How does an antibody grip a surface where oily and charged side chains sit side by side? This site on an SH3 domain-containing protein from Chloroflexota, formed mostly by strands, mixes aromatic rings with glutamates. A binder has to cover the rings while leaving each charge either a partner or access to water.

The target sequence: MHYRVVADHVRSHDNTICFERGESIRVEQPDARYPGWWWCTDRRGRSGRVHESYFEEEDYRFVAREDYDARELTVCAGEVVEALDVRGDWALCRNSARETGWVPLAKLAPVASC

The starting antibody Fv: VH: QVQLQESGPGLVKPSETLSLTCTVSGGLSKSVLIAYGWIRQPPGKGLEWIGSIRYKGRTDYNPSLKSRVTISVDTSKNQFSLKMNSMTAADTAVYYCARAYIMNPSDFSSVQSYIFNYWGQGTLVTVSS VL: QSALTQPPSVSGAPGQRVAISCTGSSANIGAGNKVHWYQQLPRTAPKLLIYGNDIRASGVPDRFSGSQSGTSASLVITGLQPEDEADYFCQSFDRSLGAEVFGTGTKVTVL

Structure prediction before any mutation:
């Protein structure tokens, strides 16, 4: 699915959480702005937003259902990006330079099909 | 927007079973980070956690009550329930249902704990003959 | 004999500061288990006020704050207002009981 960027987005956090499927994740608190997103910490102590759909519960632990990187993508208005995944109010996007990262859906509009 | 409402009898005879139901407006959350629980408060006294249940049915109970408590969920009705056997006068209390976040209790624990952020209005249950 | 002990009552005039202690043990707060605080207005259900020791729940005024040290936690109300007259309960997980535990409760009176 392709989207046009309708407002600039600047990456808001560096050195953010990332993990592989099966890793244990600590859930710290719900995100105040984005429902379904939670601030979490990986085993290396890095923090970031994780959508609740990335978790499973095993034996009183939260574990990753799939690989994840919380990195955000900096984009400018007018760019066209490809959405690789959508979770809550964020999309995992790829730009024309083949860089990937999360962008708020509020800053994206669908490209009309022919 | 989440609203919880307890329903069930307000009077129970000694030795009988209490059965309460909580209806969750807007539906039960399927998130693994959300649970539903029962807390009671004897008149003029403090709060006691009874137990909690997940959407998929796993339960945690207060060990002091576990032998006589069952909590269950009915996903088709957006409800969860409390059954408590062998009621006595000491069980007279306001019974609350609640929705909780599930989080680790400390930075170094794998054990999960509950933060109750939505509560029903409570229902008084009196145990009297 | 609760695992989390609070003073039965505290009082203050409007605009003053009150503090409510929650005294635990090595099995709960002293194990690093976080403390949550609830406000219960007369004849109403409890309402989450503070969680994770010091995080205010949505819609809670910034005159409410929480802290933890050692085996104890504290809830502080600054700029006390008449609507703050209520019962306040702390909560923490207790490893030895295997249960969520609420504190004994503190009645705040606004003079």
């Amino acid at each position: 699915m392709h989207y046009r960027v309708v407002a600039d987005h600047v990456r808001s956090h560096d050195n953010t959480i990332c993990f592989e499927r099966g890793e244990s994740i600590r859930v710290e608190q719900p995100d105040a702005r984005y429902p379904g997103w939670w601030w979490c910490t990986d085993r290396r102590g890095r923090s970031g937003r994780v959508h609740e759909s990335y978790f499973e519960e095993e034996d009183y632990r939260f574990v990753a259902r799939e690989d994840y990187d919380a990195r955000e993508l900096t984009v400018c208005a007018g760019e066209v990006v490809e959405a690789l995944d959508v979770r809550g109010d964020w999309a995992l996007c790829r730009n024309s330079a083949r860089e990937t990262g999360w962008v708020p859906l509020a800053k994206l509009a669908p490209v009309a099909s022919c | 927007q989440v609203q919880l409402q307890e329903s069930g009898p307000g009077l129970v005879k000694p030795s009988e079973t209490l059965s309460l139901t909580c209806t969750v407006s807007g539906g039960l959350s399927k998130s693994v980070l959300i649970a539903y629980g029962w807390i009671r408060q004897p008149p003029g006294k403090g709060l006691e956690w009874i137990g909690s249940i997940r959407y998929k049915g796993r339960t945690d109970y207060n060990p002091s009550l576990k032998s006589r408590v069952t909590i269950s969920v009915d996903t088709s009705k957006n409800q969860f329930s409390l059954k408590m056997n062998s009621m006595t006068a000491a069980d007279t209390a306001v019974y609350y249902c609640a929705r909780a976040y599930i989080m680790n209790p400390s930075d170094f624990s794998s054990v999960q704990s509950y933060i109750f952020n939505y509560w029903g209005q409570g229902t008084l249950v009196t145990v009297s003959s | 004999q609760s695992a989390l002990t609070q003073p039965p009552s505290v009082s203050g005039a409007p605009g003053q500061r009150v503090a409510i202690s929650c005294t635990g043990s090595s099995a709960n707060i002293g194990a690093g288990n976080k403390v949550h605080w609830y406000q219960q207005l007369p004849r109403t259900a409890p309402k989450l006020l503070i969680y994770g020791n010091d995080i205010r729940a949505s819609g809670v005024p910034d005159r409410f704050s929480g802290s933890q040290s050692g085996t104890s936690a504290s809830l502080v109300i600054t700029g006390l207002q008449p609507e703050d007259e209520a019962d306040y309960f702390c909560q923490s997980f207790d490893r030895s009981l295997g249960a969520e535990v609420f504190g004994t409760g503190t009645k705040v009176t606004v003079l």

Binder residues are marked VH or VL, and numbering runs sequentially along each chain. Every structure here is a computer model, and every verdict on whether a replacement helps binding, hurts it or leaves it alone is calculated rather than measured. Each step modifies the working design, the best one so far.

Problem: VH D107 in CDR-H3 forms a salt bridge with target R26, while VH S110 only grazes target Y60 and R61. What do VH D107Y and S110M do together?

Solution: The pair is computed to be unfavorable and is dropped. The model cannot place this variant reliably. Losing the charge that pairs with target R26 is a plausible cause, but the two replacements are not tested separately.

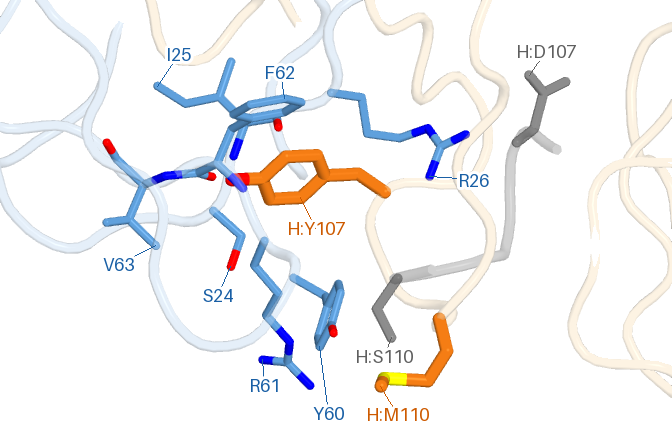
VH D107Y and S110M, overlaid on the earlier pose near target R26, Y60 and R61, with old side chains gray, new ones orange and target residues blue. Dashes in these pictures mark polar contacts in a single prediction; some don't hold up in repeat predictions, and the text doesn't count them.

Problem: VH Y55 in CDR-H2 has no lasting contact with the target, and VH S110 sits at the fringe of the interface. How do VH Y55R and S110D fare?

Solution: They bring a predicted gain, and both enter the working design. Neither new side chain makes a firm contact. Elsewhere, VH M103 meets target W38, and VH D60 loses its hydrogen bond to target Y60. Arginine may suit the acidic surface at long range, but the contacts offer no clear explanation.

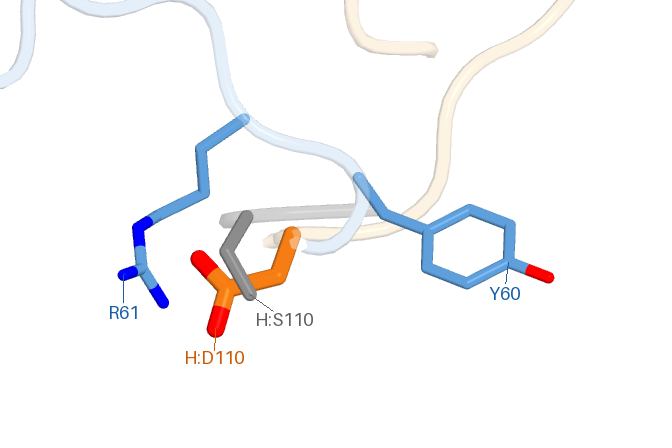
VH S110D beside target Y60 and R61.

Problem: VH L33 in CDR-H1 nestles among target V27, W38, E52, F55 and F62. What follows from VH L33K?

Solution: It is predicted to diminish binding sharply, so leucine stays. No dependable bound structure emerges. Although target E52 offers an opposite charge, the pocket is mostly hydrophobic, and stripping water from lysine there probably costs too much.

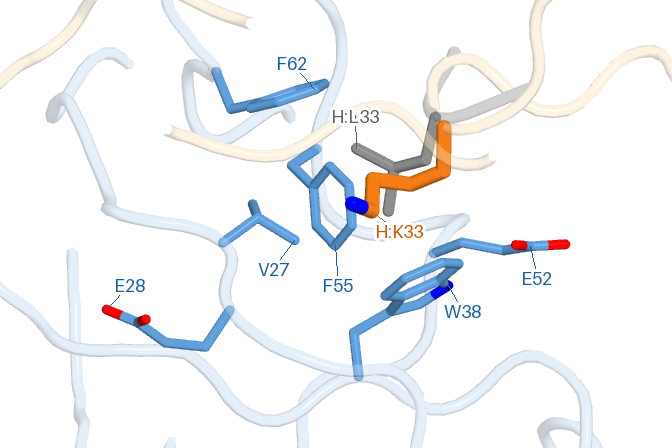
VH L33K among target V27, W38, E52, F55 and F62.

Problem: With leucine still in that largely aromatic pocket, what does VH L33F do?

Solution: It is predicted to boost binding and is carried forward. Phenylalanine touches the same target residues, and its larger, flat ring probably fits them more fully. Nearby contacts also shift: VH R55 gains a salt bridge to target E56, while VH R58 loses one to target E57.

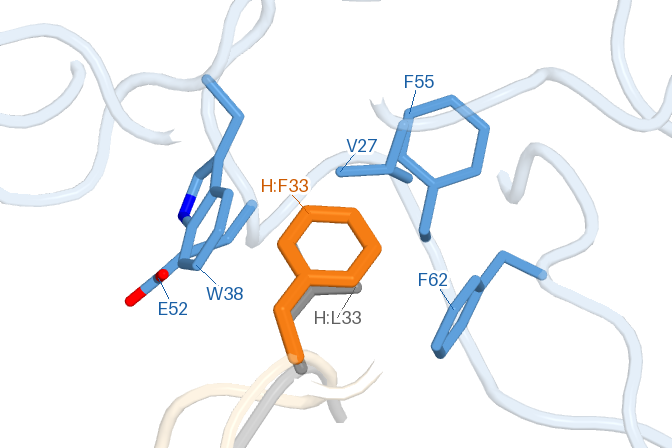
VH L33F among target V27, W38, E52, F55 and F62.

Problem: VH R54 in CDR-H2 lies against target E57 and forms a salt bridge with it. What happens when VH R54E reverses the charge?

Solution: The result is a large predicted loss, and the working design keeps arginine. The variant's placement is uncertain, but the likely reason is simple: an attraction becomes a repulsion between two carboxylates.

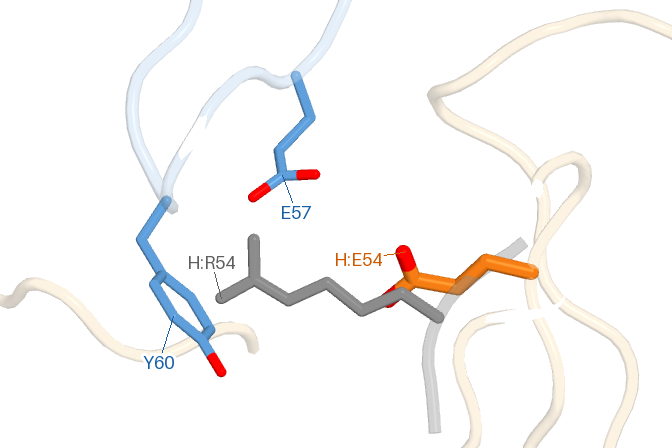
VH R54E near target E57 and Y60.

Problem: VH Y101 in CDR-H3 rests on target P30 and W38. How does VH Y101K compare?

Solution: This variant is much less likely to bind, by the model, and is set aside. It yields no trustworthy pose. Proline and tryptophan both offer ring surfaces that suit an aromatic partner, and a flexible, charged lysine probably covers them poorly.

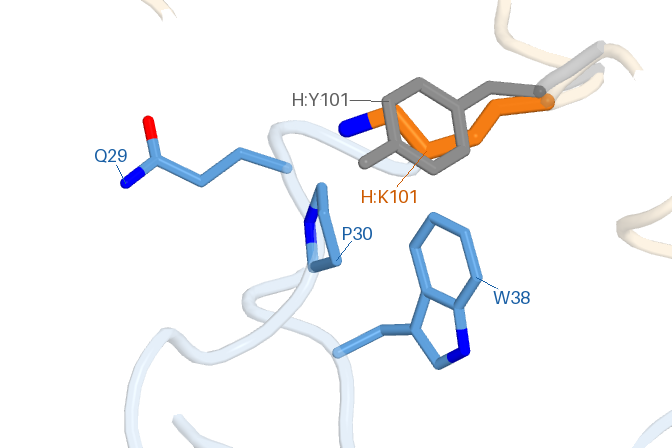
VH Y101K, overlaid on the earlier pose near target Q29, P30 and W38.

Problem: VH S31 in CDR-H1 makes a hydrogen bond to target E52. What comes of VH S31R?

Solution: Predicted binding is about the same, so serine remains. Arginine leans on target E52 and forms a salt bridge with it. Among other shifts, VH K56 gains a hydrogen bond to the backbone of target E57, and VH I34 leaves target W38. The new ion pair may only repay the cost of desolvating and ordering a long side chain.

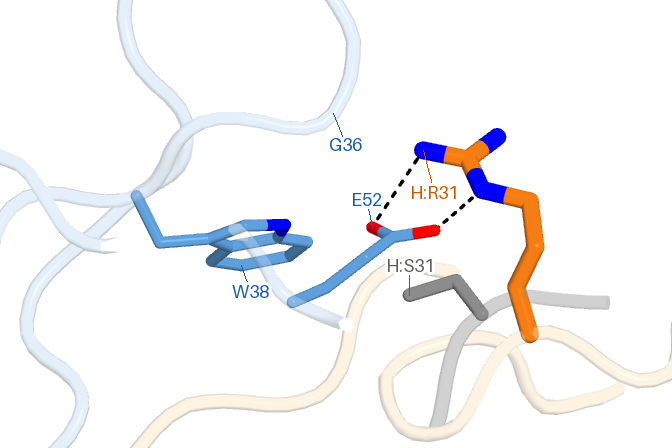
VH S31R near target G36, W38 and E52.

Problem: In the working design, VH D110 now forms a salt bridge with target R61. What is the effect of VH D110H?

Solution: The step is computed to be roughly neutral, and aspartate is retained. Histidine settles against target Y60 instead, and the bridge from VH D107 to target R26 also disappears. New packing may offset these losses, or the two bridges may contribute little.

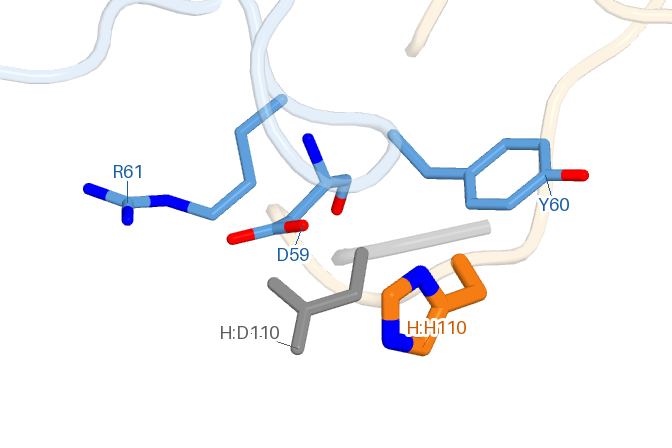
VH D110H beside target D59, Y60 and R61.

Problem: VH Q112 in CDR-H3 touches target Y60 and F62 and makes a hydrogen bond to that tyrosine's backbone. How does VH Q112L turn out?

Solution: It is computed to be favorable and joins the working design. Leucine gives up the hydrogen bond, keeps both aromatic neighbors and also reaches target E57. VH R58 regains its salt bridge to that glutamate and bonds to its backbone. A nonpolar side chain probably suits the rings better than an amide does, though the adjustment in CDR-H2 may contribute too.

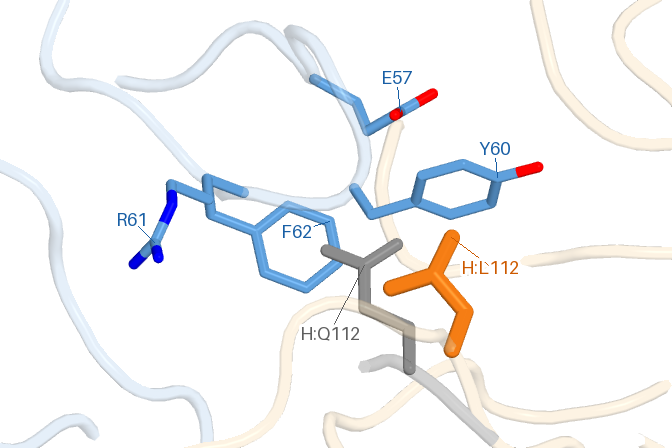
VH Q112L with target E57, Y60, R61 and F62.

Problem: VH S31 bonds to target E52, while VH R54 pairs with target E57 and touches target Y60. What if VH S31A and R54A trim both to methyl groups?

Solution: Together they are predicted to diminish binding greatly, and neither is kept. VH A31 hardly reaches target E52, and VH A54 has no stable contact. The missing salt bridge is a natural suspect, but this step cannot apportion the blame.

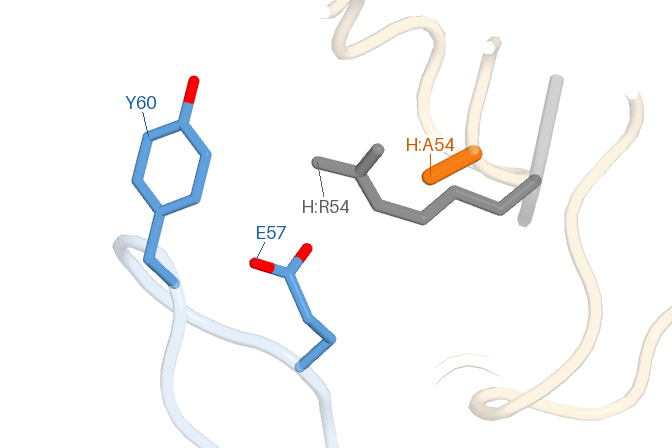
VH R54A near target E57 and Y60.

Problem: The hydroxyl of VH S31 pairs with target E52. What does an amide do in its place, in VH S31N?

Solution: It produces a large predicted loss, so serine stays. Asparagine keeps a hydrogen bond to target E52 and presses against it, while VH I34 loses touch with target W38. The contacts do not explain this result, since the bulkier arginine also loses that contact with no net penalty.

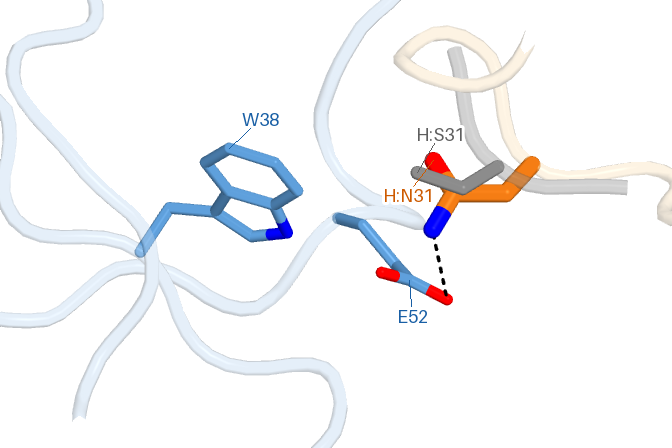
VH S31N beside target W38 and E52.

Problem: VL Y51, a framework residue, covers target Q29 and P30, and VH S31 still bonds to target E52. What do VH S31F and VL Y51G do in combination?

Solution: They are computed to be strongly unfavorable and are discarded. Phenylalanine touches target E52 without the hydrogen bond, glycine makes no lasting contact, and VH L112 slips off target E57. Either the lost polar partner or the missing tyrosine ring could be responsible, or both.

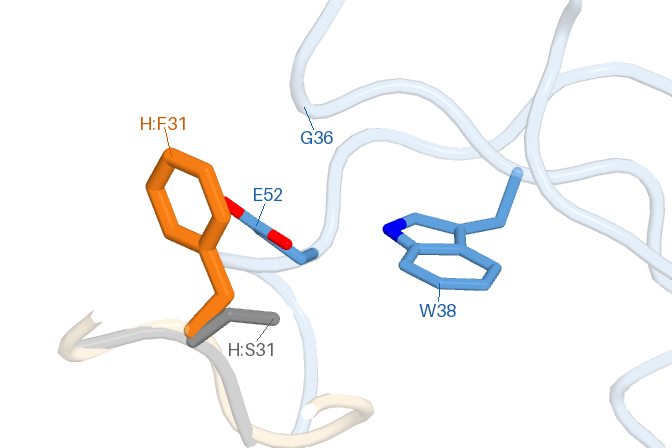
VH S31F near target G36, W38 and E52.

Problem: VH F33 occupies the pocket of target V27, W38, E52, F55 and F62, and VH I34 leans on the same tryptophan. What about VH F33L with I34P?

Solution: By the model, this pair is far less likely to bind, and the working design stands. No reliable complex is found. Leucine is tolerated at VH position 33 in earlier designs, so suspicion falls on proline, which removes a backbone NH and may distort CDR-H1. Giving up phenylalanine probably adds to the cost.

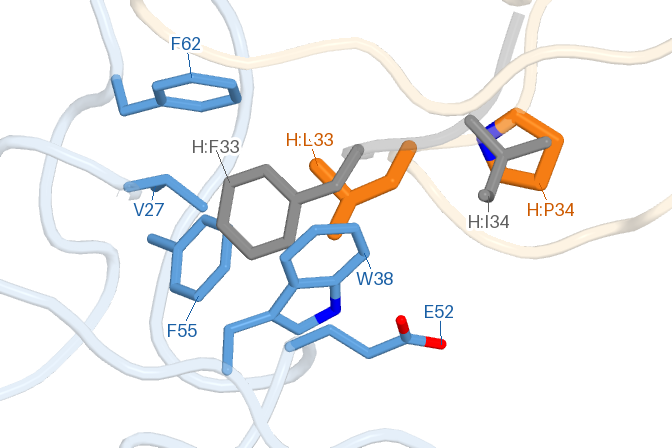
VH F33L and I34P near target V27, W38, E52, F55 and F62.

Problem: VH F33 sits in its pocket, and VH N104 in CDR-H3 makes a hydrogen bond to the backbone of target Y60. Where do VH F33P and N104A lead?

Solution: The predicted loss is large, and neither is adopted. Proline keeps the hydrophobic neighbors but no longer reaches target E52. Alanine loses the backbone bond, as does VH R58 with target E57. A less well filled pocket, an altered loop and the missing bonds could all contribute.

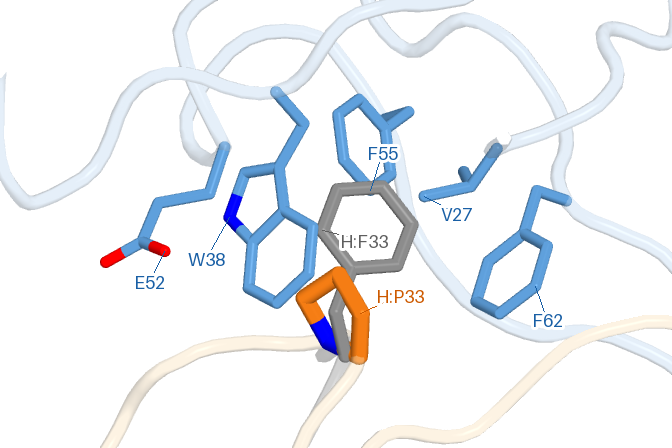
VH F33P among target V27, W38, E52, F55 and F62.

The best design overall carries VH L33F, Y55R, S110D and Q112L, a large predicted gain over the start, with a confidently modelled interface.

Its sequence: VH: QVQLQESGPGLVKPSETLSLTCTVSGGLSKSVFIAYGWIRQPPGKGLEWIGSIRRKGRTDYNPSLKSRVTISVDTSKNQFSLKMNSMTAADTAVYYCARAYIMNPSDFSDVLSYIFNYWGQGTLVTVSS VL: QSALTQPPSVSGAPGQRVAISCTGSSANIGAGNKVHWYQQLPRTAPKLLIYGNDIRASGVPDRFSGSQSGTSASLVITGLQPEDEADYFCQSFDRSLGAEVFGTGTKVTVL

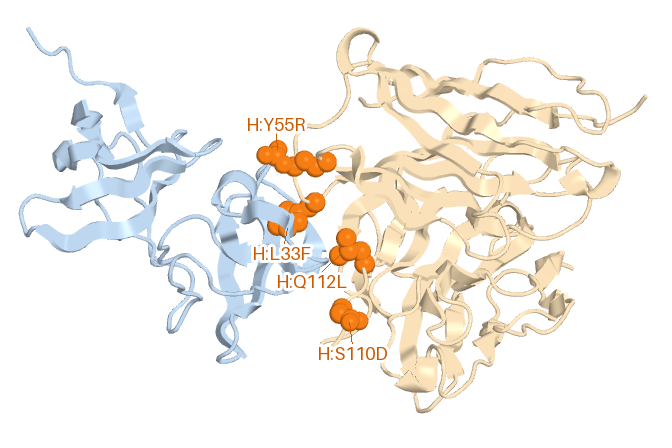
The final complex, with the target pale blue, the binder pale orange and side chains that differ from the start as orange spheres.

So what does this target want? The predictions favor nonpolar cover for its rings: phenylalanine at VH 33 in the pocket around target W38, F55 and F62, tyrosine at VH 101 over target P30 and W38, and leucine at VH 112 against target Y60 and F62. They also favor positive charge in CDR-H2, notably VH R54 opposite target E57, accompanied in the final model by VH R58 there and by VH R55 and K56 at target E56.

At the edges, VH 110 accepts aspartate or histidine, and VH 31 accepts serine or arginine but not asparagine, so an extra contact is no promise of a predicted gain. The models argue against lysine at VH 33 or 101 and an acid at VH 54. Less certainly, because the evidence comes from paired replacements, they also discourage proline in CDR-H1 and removing the ring of VL Y51.